The target, a HAD family hydrolase from an uncultured Tessaracoccus species: MDSLQAIIWDFDGTLVNSEPYWHGEEKRLVAEHDGSWTDEDAVRMVGQHVRVTAQHLAEAMGRPDDGDAVMTELISRVGRRISDRLPYMPGALELVEEASARGIRQCIVTASNQDILDAAMAQLPPAFEFIITADDVTHTKPHPEAYELALQCLDLPASQCVILEDSISGSAAGLAAGGLVVGVPMHQPLDPHPRMAIFDDGLATTNLDRLVDTWRQLKDAE

The starting design, a 90-residue minibinder: MPLSKKELARKLAIAITRKLGGDFGELRREPGEPVKFLSPSIFRKALADFEVDPDIDVEELADRIVKKLKEKGPEALIDVTIEELREMLK

Folding the sequences together gives this model.
């Protein structure tokens, strides 16, 4: 009751730094078809569903009717990059290992599809009990469904868990599930909330004691 | 409303995860082993070829699966799920 029981991890932008892989494969795919995909185009796609990105890529490639085929190809290419090397966010893997050593349960909740997580799976430490992907839910973040499912699987009250999130939509999903959130913003500042603390310096300078102390402050302020 | 395969897969994943708890944690924590059997999508794949009765007792199915996994190990998850579902639908 007075100790942190679980950490619920967002994947992209929190556990792993996958955006450079997406951006790189977007540029490469469009260039192979003599199209133009600028850094500004890629930045505009950050946080969008891969189907939206794939449609814009298809248009840039001169193949506006091929959105689904482009989406499949993009996912395949990014998956191959991930299979080669899972790009952990600085400090993230160390925190996972520290939490595991202290008996804190861990799982992943991601807006990425199962194909991406399948590509990552062999490089994930055994600390993660389960993964909730976009394919496991009907409603995407900021809807709370995925975090609610994670809490159901853990069989823990939200007050005994902490959610790690980098995004506006993801932190909103965690808060809507009744969760206690530690935000590690990557691209945009997060909106203040009584059940959220923000680590502006990300996870690189964080240790488990800091996370646990922050969780306790959030829990006690309820 | 009838239980869809997606909803059944979700309920089964919740039930099995709760029943396993920490009992199989060491097995799932071995280096290099995937965490795949605790995802609802894995159960949806196992259910793909079944006609699912909306009245199926998810808790009983989960109990039967967990019992067999304790005997056979976590790698048997899909095969055990198929086997026990066939028995319950007879």
């Amino acid at each position: 009751m007075d100790s942190l029981q679980a950490i619920i991890w967002d994947f992209d932008g929190t556990l792993v730094n996958s955006e450079p892989y997406w951006h790189g494969e977007e540029k490469r795919l469009v260039a192979e078809h003599d199209g133009s995909w600028t850094d500004e185009d890629a930045v505009r796609m950050v946080g969008q569903h891969v189907r939206v990105t794939a449609q814009h890529l298809a248009e840039a490639m001169g193949r506006p009717d091929d959105g689904d085929a482009v989406m499949t190809e993009l996912i395949s290419r990014v998956g191959r990059r991930i299979s080669d090397r899972l790009p952990y966010m600085p400090g993230a893997l160390e925190l996972v290992e520290e939490a595991s050593a202290r008996g804190i349960r861990q799982c992943i909740v991601t807006a990425s599809n199962q194909d991406i997580l399948d590509a990552a799976m062999a490089q994930l430490p055994p600390a993660f009990e389960f993964i909730i992907t976009a394919d496991d839910v009907t409603h995407t973040k900021p809807h709370p469904e995925a975090y609610e499912l994670a809490l159901q699987c853990l069989d823990l009250p939200a007050s005994q868990c902490v959610i790690l999130e980098d995004s506006i939509s993801g932190s909103a999903a965690g808060l809507a599930a009744g969760g206690l959130v530690v935000g590690v913003p990557m691209h945009q500042p997060l909106d203040p909330h009584p059940r959220m603390a923000i680590f502006d310096d990300g996870l690189a300078t964080t240790n488990l004691d800091r996370l646990v102390d922050t969780w306790r402050q959030l829990k006690d302020a309820e | 409303m009838p239980l869809s395969k997606k909803e059944l897969a979700r309920k089964l994943a919740i039930a099995i995860t709760r029943k396993l708890g920490g009992d199989f944690g060491e097995l799932r924590r071995e280096p290099g082993e995937p965490v795949k059997f605790l995802s609802p999508s894995i159960f949806r794949k196992a259910l793909a070829d079944f006609e699912v009765d909306p009245d199926i007792d998810v808790e009983e199915l989960a109990d039967r699966i967990v019992k067999k996994l304790k005997e056979k190990g976590p790698e048997a998850l899909i095969d055990v799920t198929i086997e026990e579902l066939r028995e319950m639908l007879k």

Every structure and binding effect here comes from computation, with nothing measured. The site spans the target's stretch from M121 to D136, which includes the hydrophobic F128, F130 and I131, along with R105, Q114 and the helical face bearing E145, L149, Q152 and C153. Target residues named here are all numbered above 100, so any lower number belongs to the binder.

The binder's first helix lies along that helical face, while its third reaches Q114, D135 and D136. Each step makes one or more swaps in the reference, the best design so far.

Step 1 combines T17→M, R18→A, R29→Q and S41→N. The variant is a drop, predicted to bind worse. In the reference, T17 rests against the target's F130 and C153, R18 pairs with D155 and hydrogen-bonds to the Q152 backbone, R29 touches P126, and S41 hydrogen-bonds to Q114 and D136. Alanine cannot supply arginine's polar bonds, but the variant has no reliable pose, and no single swap can be blamed.

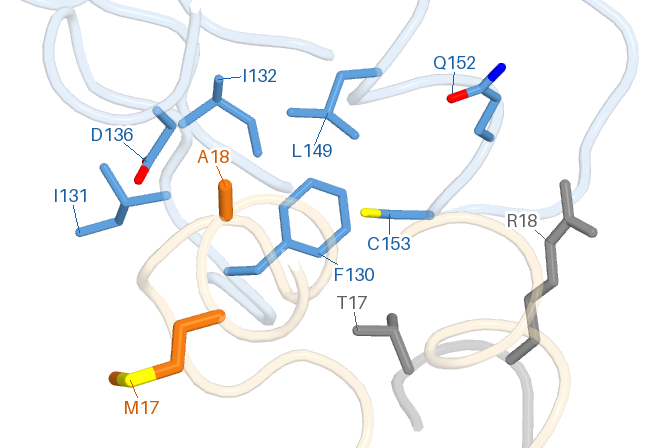
R18→A and T17→M laid onto the reference pose near the target's F130, Q152 and C153, with old side chains gray, new ones orange and target residues blue. Dashes in these pictures mark polar contacts in a single prediction; the text goes by what most predictions agree on, which may be fewer bonds.

Step 2 makes R18→F alone, in the first helix. Compared with the reference, this binder shows a predicted loss of affinity. Its placement is uncertain, but a phenyl ring can neither pair with the target's D155 nor donate a hydrogen bond to Q152, which suggests it is a poor match for this polar edge. The starting design remains the reference.

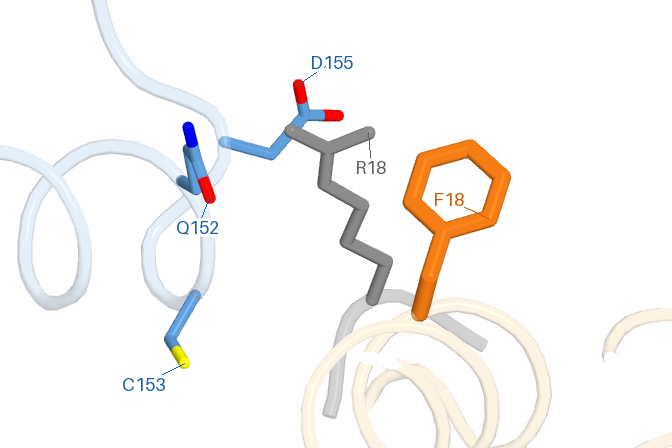
R18→F beside the target's Q152, C153 and D155.

Step 3, F37→L in a binder loop, is predicted to enhance affinity. Phenylalanine had no steady contact, whereas leucine nestles among the target's M121, F128, F130 and I131, and nearby S39 now meets I131. Both side chains are hydrophobic, so shape is the likely difference: the smaller, branched one may fit where a rigid ring does not. L37 is carried forward.

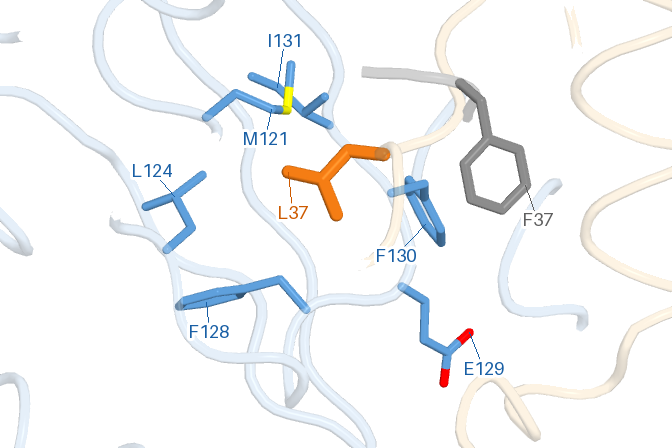
F37→L among the target's M121, F128, F130 and I131, with the old binder laid onto the new pose.

Step 4 sets L37→Q against the new reference, and the variant is modelled to bind far more weakly. No dependable pose emerges. Glutamine is close to leucine in size, but its amide needs hydrogen-bond partners that the target's hydrophobic side chains here probably cannot offer. Leucine stays.

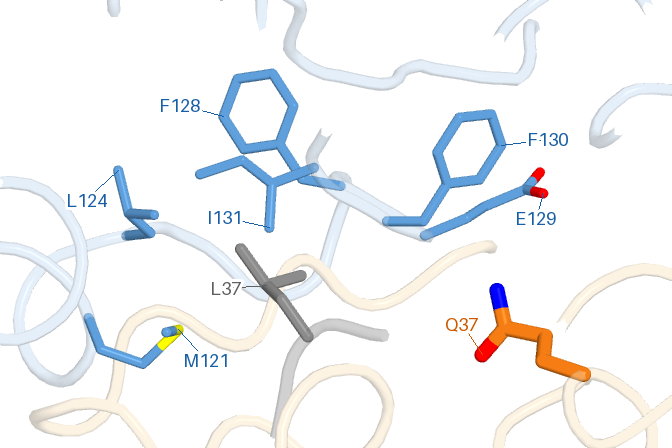
L37→Q laid onto the reference pose, near the target's M121, F128 and I131.

Step 5 brings T17→M, F24→Y, L38→M and K90→R, and the computed binding call is a gain. M17 meets the target's F130 and C153 as threonine did, and its longer nonpolar chain may cover them better. M38 keeps the contact with F130 and the backbone hydrogen bond to I131, and adds a backbone bond to E129. Y24 only grazes E129, as before, and position 90 stays clear of the target. The credit cannot be divided, and all four swaps enter the reference.

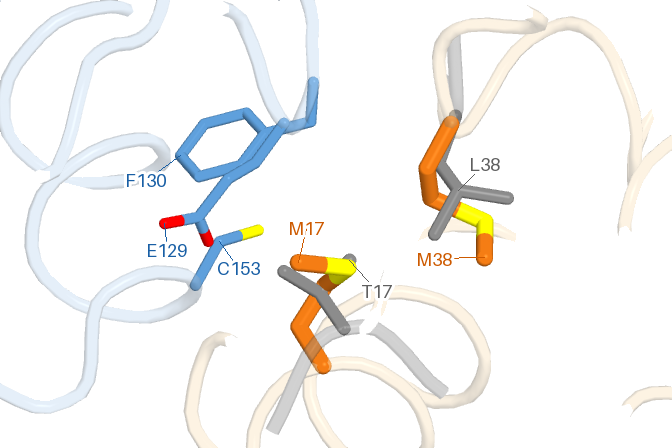
T17→M and L38→M with the target's E129, F130 and C153.

Step 6 combines M17→R, D23→R, M38→Y and V52→P. This variant is a drop, expected to bind far worse, and it cannot be placed with confidence. Both methionines lay against the target's F130, so a charge at 17 or a bulky ring at 38 could disturb that patch. D23 and V52 had no steady target contact, though swaps there might affect the binder's own fold.

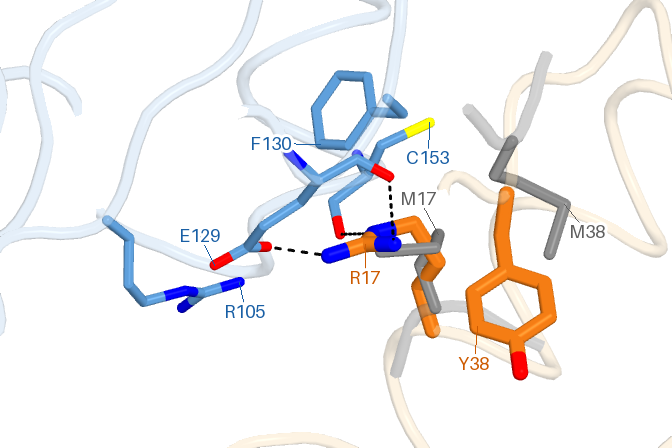
M17→R and M38→Y near the target's E129, F130 and C153.

In step 7, the binder carrying the loop swap S39→A shows a predicted loss of affinity. Serine brushes the target's Q114, I131 and D136, and alanine still brushes the latter two. So small a change in contacts explains little, although the hydroxyl may be useful among polar neighbors. Serine stays.

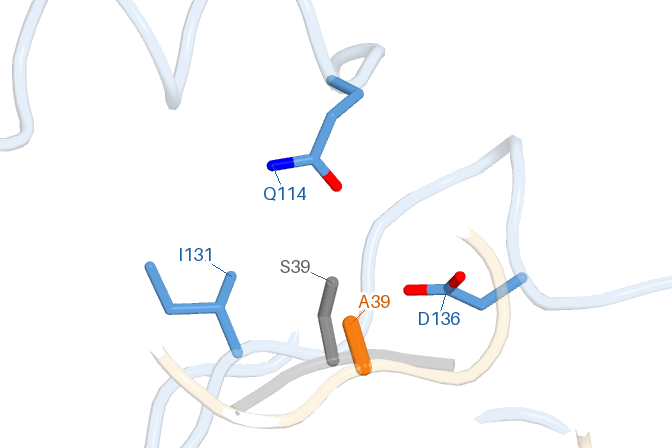
S39→A beside the target's Q114, I131 and D136.

Step 8, A13→F in the first helix, is predicted to enhance affinity. Alanine made no steady contact, while the ring reaches the target's F130 and C153, joining M17 one helical turn away. S39 also gains a hydrogen bond to Q114. The ring probably fills unused space over a hydrophobic surface, so a residue that was unhelpful at 37 can suit another spot. F13 joins the reference.

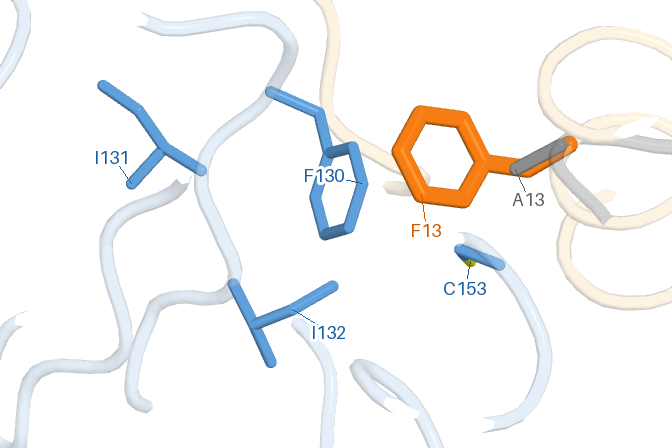
A13→F with the target's F130, I131, I132 and C153.

Step 9 puts K6→Y, M17→I, R18→H and R28→L up against the reference, and the variant is modelled to bind more weakly. Y6 trades a hydrogen bond to the target's T138 for one to the D136 backbone and lies along D136 to T138. I17 keeps methionine's partners. H18 holds the Q152 hydrogen bond but loses the D155 salt bridge, and L28 gives up arginine's grip on P126. Those losses may outweigh what tyrosine adds, and the set is discarded.

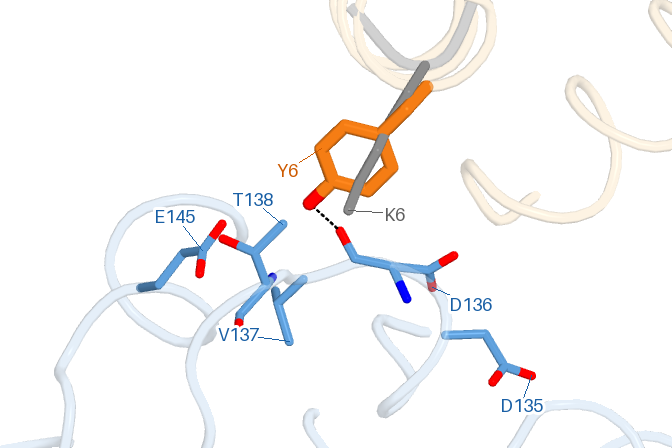
K6→Y near the target's D136, V137 and T138.

For step 10, with R28→Q, K36→E, L37→Q and R44→L, the computed call is a loss. This time Q37 can be placed, touching the target's M121 and I131 but missing F128. Q28 loses the hydrogen bond to P126, E36 no longer grazes M121, and L44 forfeits arginine's links to D135 and D136. Step 4 makes Q37 a suspect, though the lost polar bonds could contribute. The reference is unchanged.

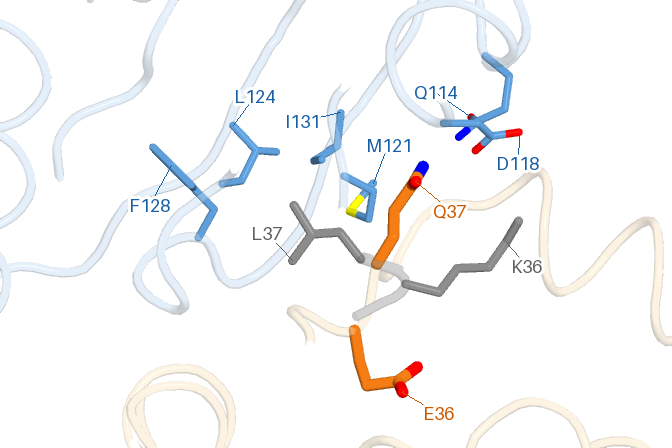
L37→Q and K36→E near the target's M121, F128 and I131.

Step 11 makes R10→H, I14→L, R18→E and V35→N. The variant is a drop, predicted to bind far worse, and its pose is unresolved. In the reference, R10 pairs with the target's E145, I14 sits against L149 and Q152, and V35 skims M121. Histidine is shorter than arginine and mostly neutral, and glutamate at 18 would face the like charge of D155. Either could hurt, but neither is isolated.

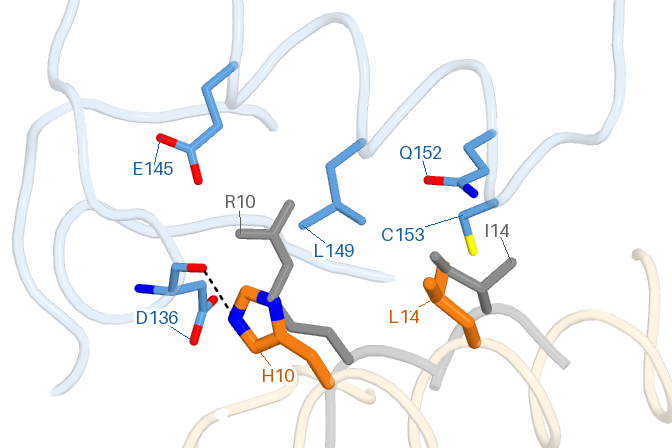
I14→L and R10→H near the target's E145, L149 and Q152.

In step 12, the binder carrying G21→A, V35→I, K36→P and S41→W shows about the same predicted affinity as the reference. A21 still skims the target's R105, while positions 35 and 36 lose their light touch on M121. W41 leans on Q114 in place of serine's hydrogen bonds to Q114 and D136. Elsewhere, R28 lets go of P126 and M38 regains a backbone bond to E129. Gains and losses may cancel, and nothing is carried forward.

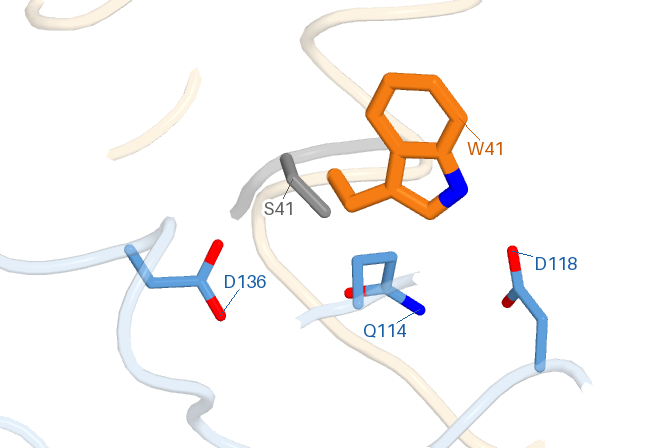
S41→W with the target's Q114, D118 and D136.

Step 13, K6→H in the first helix, is predicted to leave affinity roughly unchanged. Lysine's hydrogen bond to the target's T138 disappears, and histidine only brushes D136. That bond apparently contributes little, perhaps because water competes for it. The reference keeps lysine.

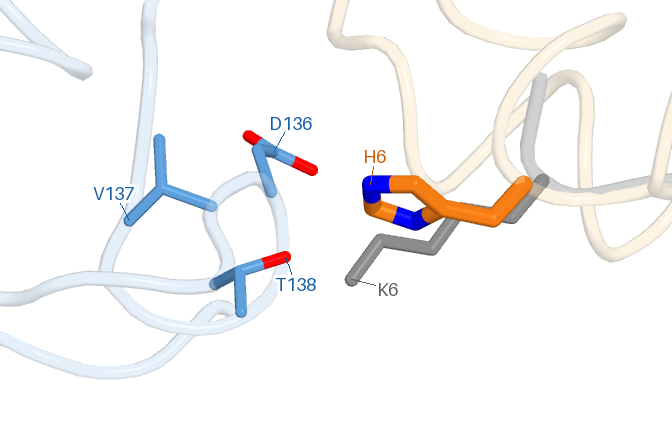
K6→H beside the target's D136, V137 and T138.

Step 14 compares G25→L, L27→I, K36→V and V52→I with the reference, and the variant is modelled to bind more tightly. L25, in the second helix, reaches the target's R105 and A127, where glycine had no side chain to offer. V36 grazes M121 as lysine did, and positions 27 and 52 make no steady contact. L25 is the plausible contributor, though it is never tested alone. R10 and R18 lose their salt bridges while gaining hydrogen bonds to the backbone of D136 and C153 respectively, so those charge pairs look dispensable here. All four swaps are kept.

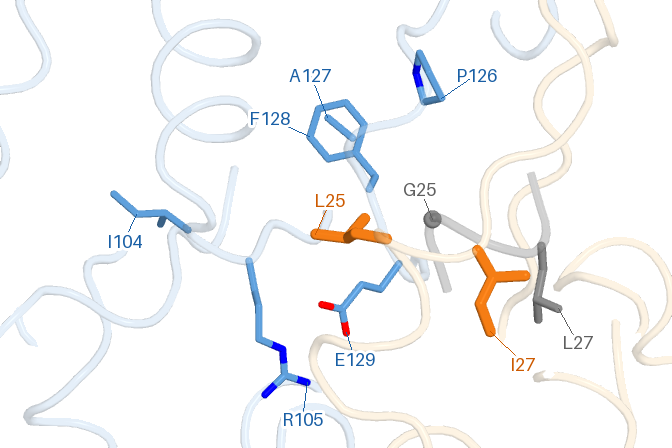
G25→L and L27→I near the target's R105, P126 and A127.

For step 15, with M17→I, R18→E, L37→F and K45→R, the computed call is a large loss, and no trustworthy pose is found. Restoring F37 undoes step 3, removing leucine from the target's M121, F128 and I131, and E18 again brings negative charge toward D155. Both are reasonable suspects, while the effects of I17 beside F130 and R45 near D135 cannot be separated out.

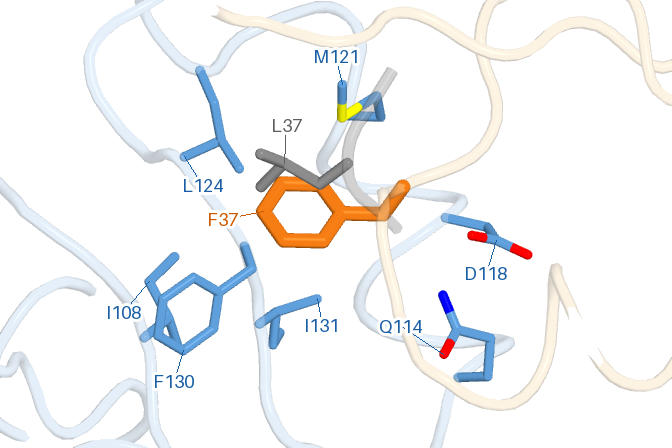
L37→F near the target's M121, F130 and I131.

The best design overall comes from step 14. It is predicted to bind far better than the start, with a confidently modelled interface, and carries A13→F, T17→M, F24→Y, G25→L, L27→I, K36→V, F37→L, L38→M, V52→I and K90→R.

Its sequence: MPLSKKELARKLFIAIMRKLGGDYLEIRREPGEPVVLMSPSIFRKALADFEIDPDIDVEELADRIVKKLKEKGPEALIDVTIEELREMLR

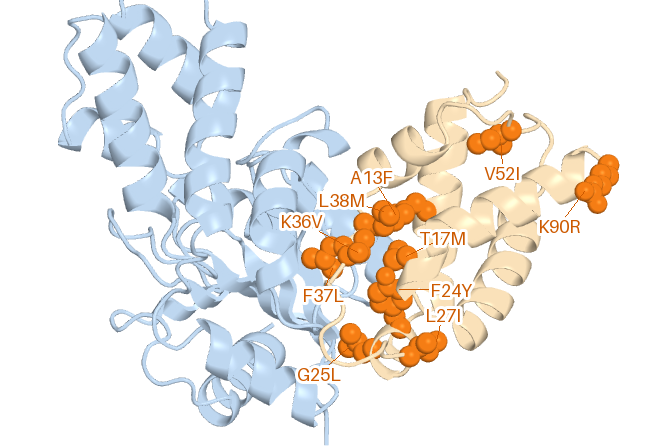
The final complex, with the target pale blue, the binder pale orange and side chains that differ from the start as orange spheres.

For this target, the predictions favor well-fitted hydrophobic side chains around F130. Single swaps give the clearest support: leucine at binder position 37, against M121, F128 and I131, and phenylalanine at 13, against F130 and C153. Methionines at 17 and 38 and leucine at 25 are supported only in combination. I14 covers L149 throughout the successive references, and the backbone of residue 38 stays bonded to I131.

Around that core, the predictions favor keeping polar residues: arginine at 18 beside C153 and D155, serine at 39 near Q114 and D136, and, less certainly, arginine at 10. Positions 6 and 41 appear more tolerant. They argue against glutamine or phenylalanine at 37, phenylalanine at 18 and alanine at 39, and, from combined swaps only, against a negative charge at 18 or a positive one at 17.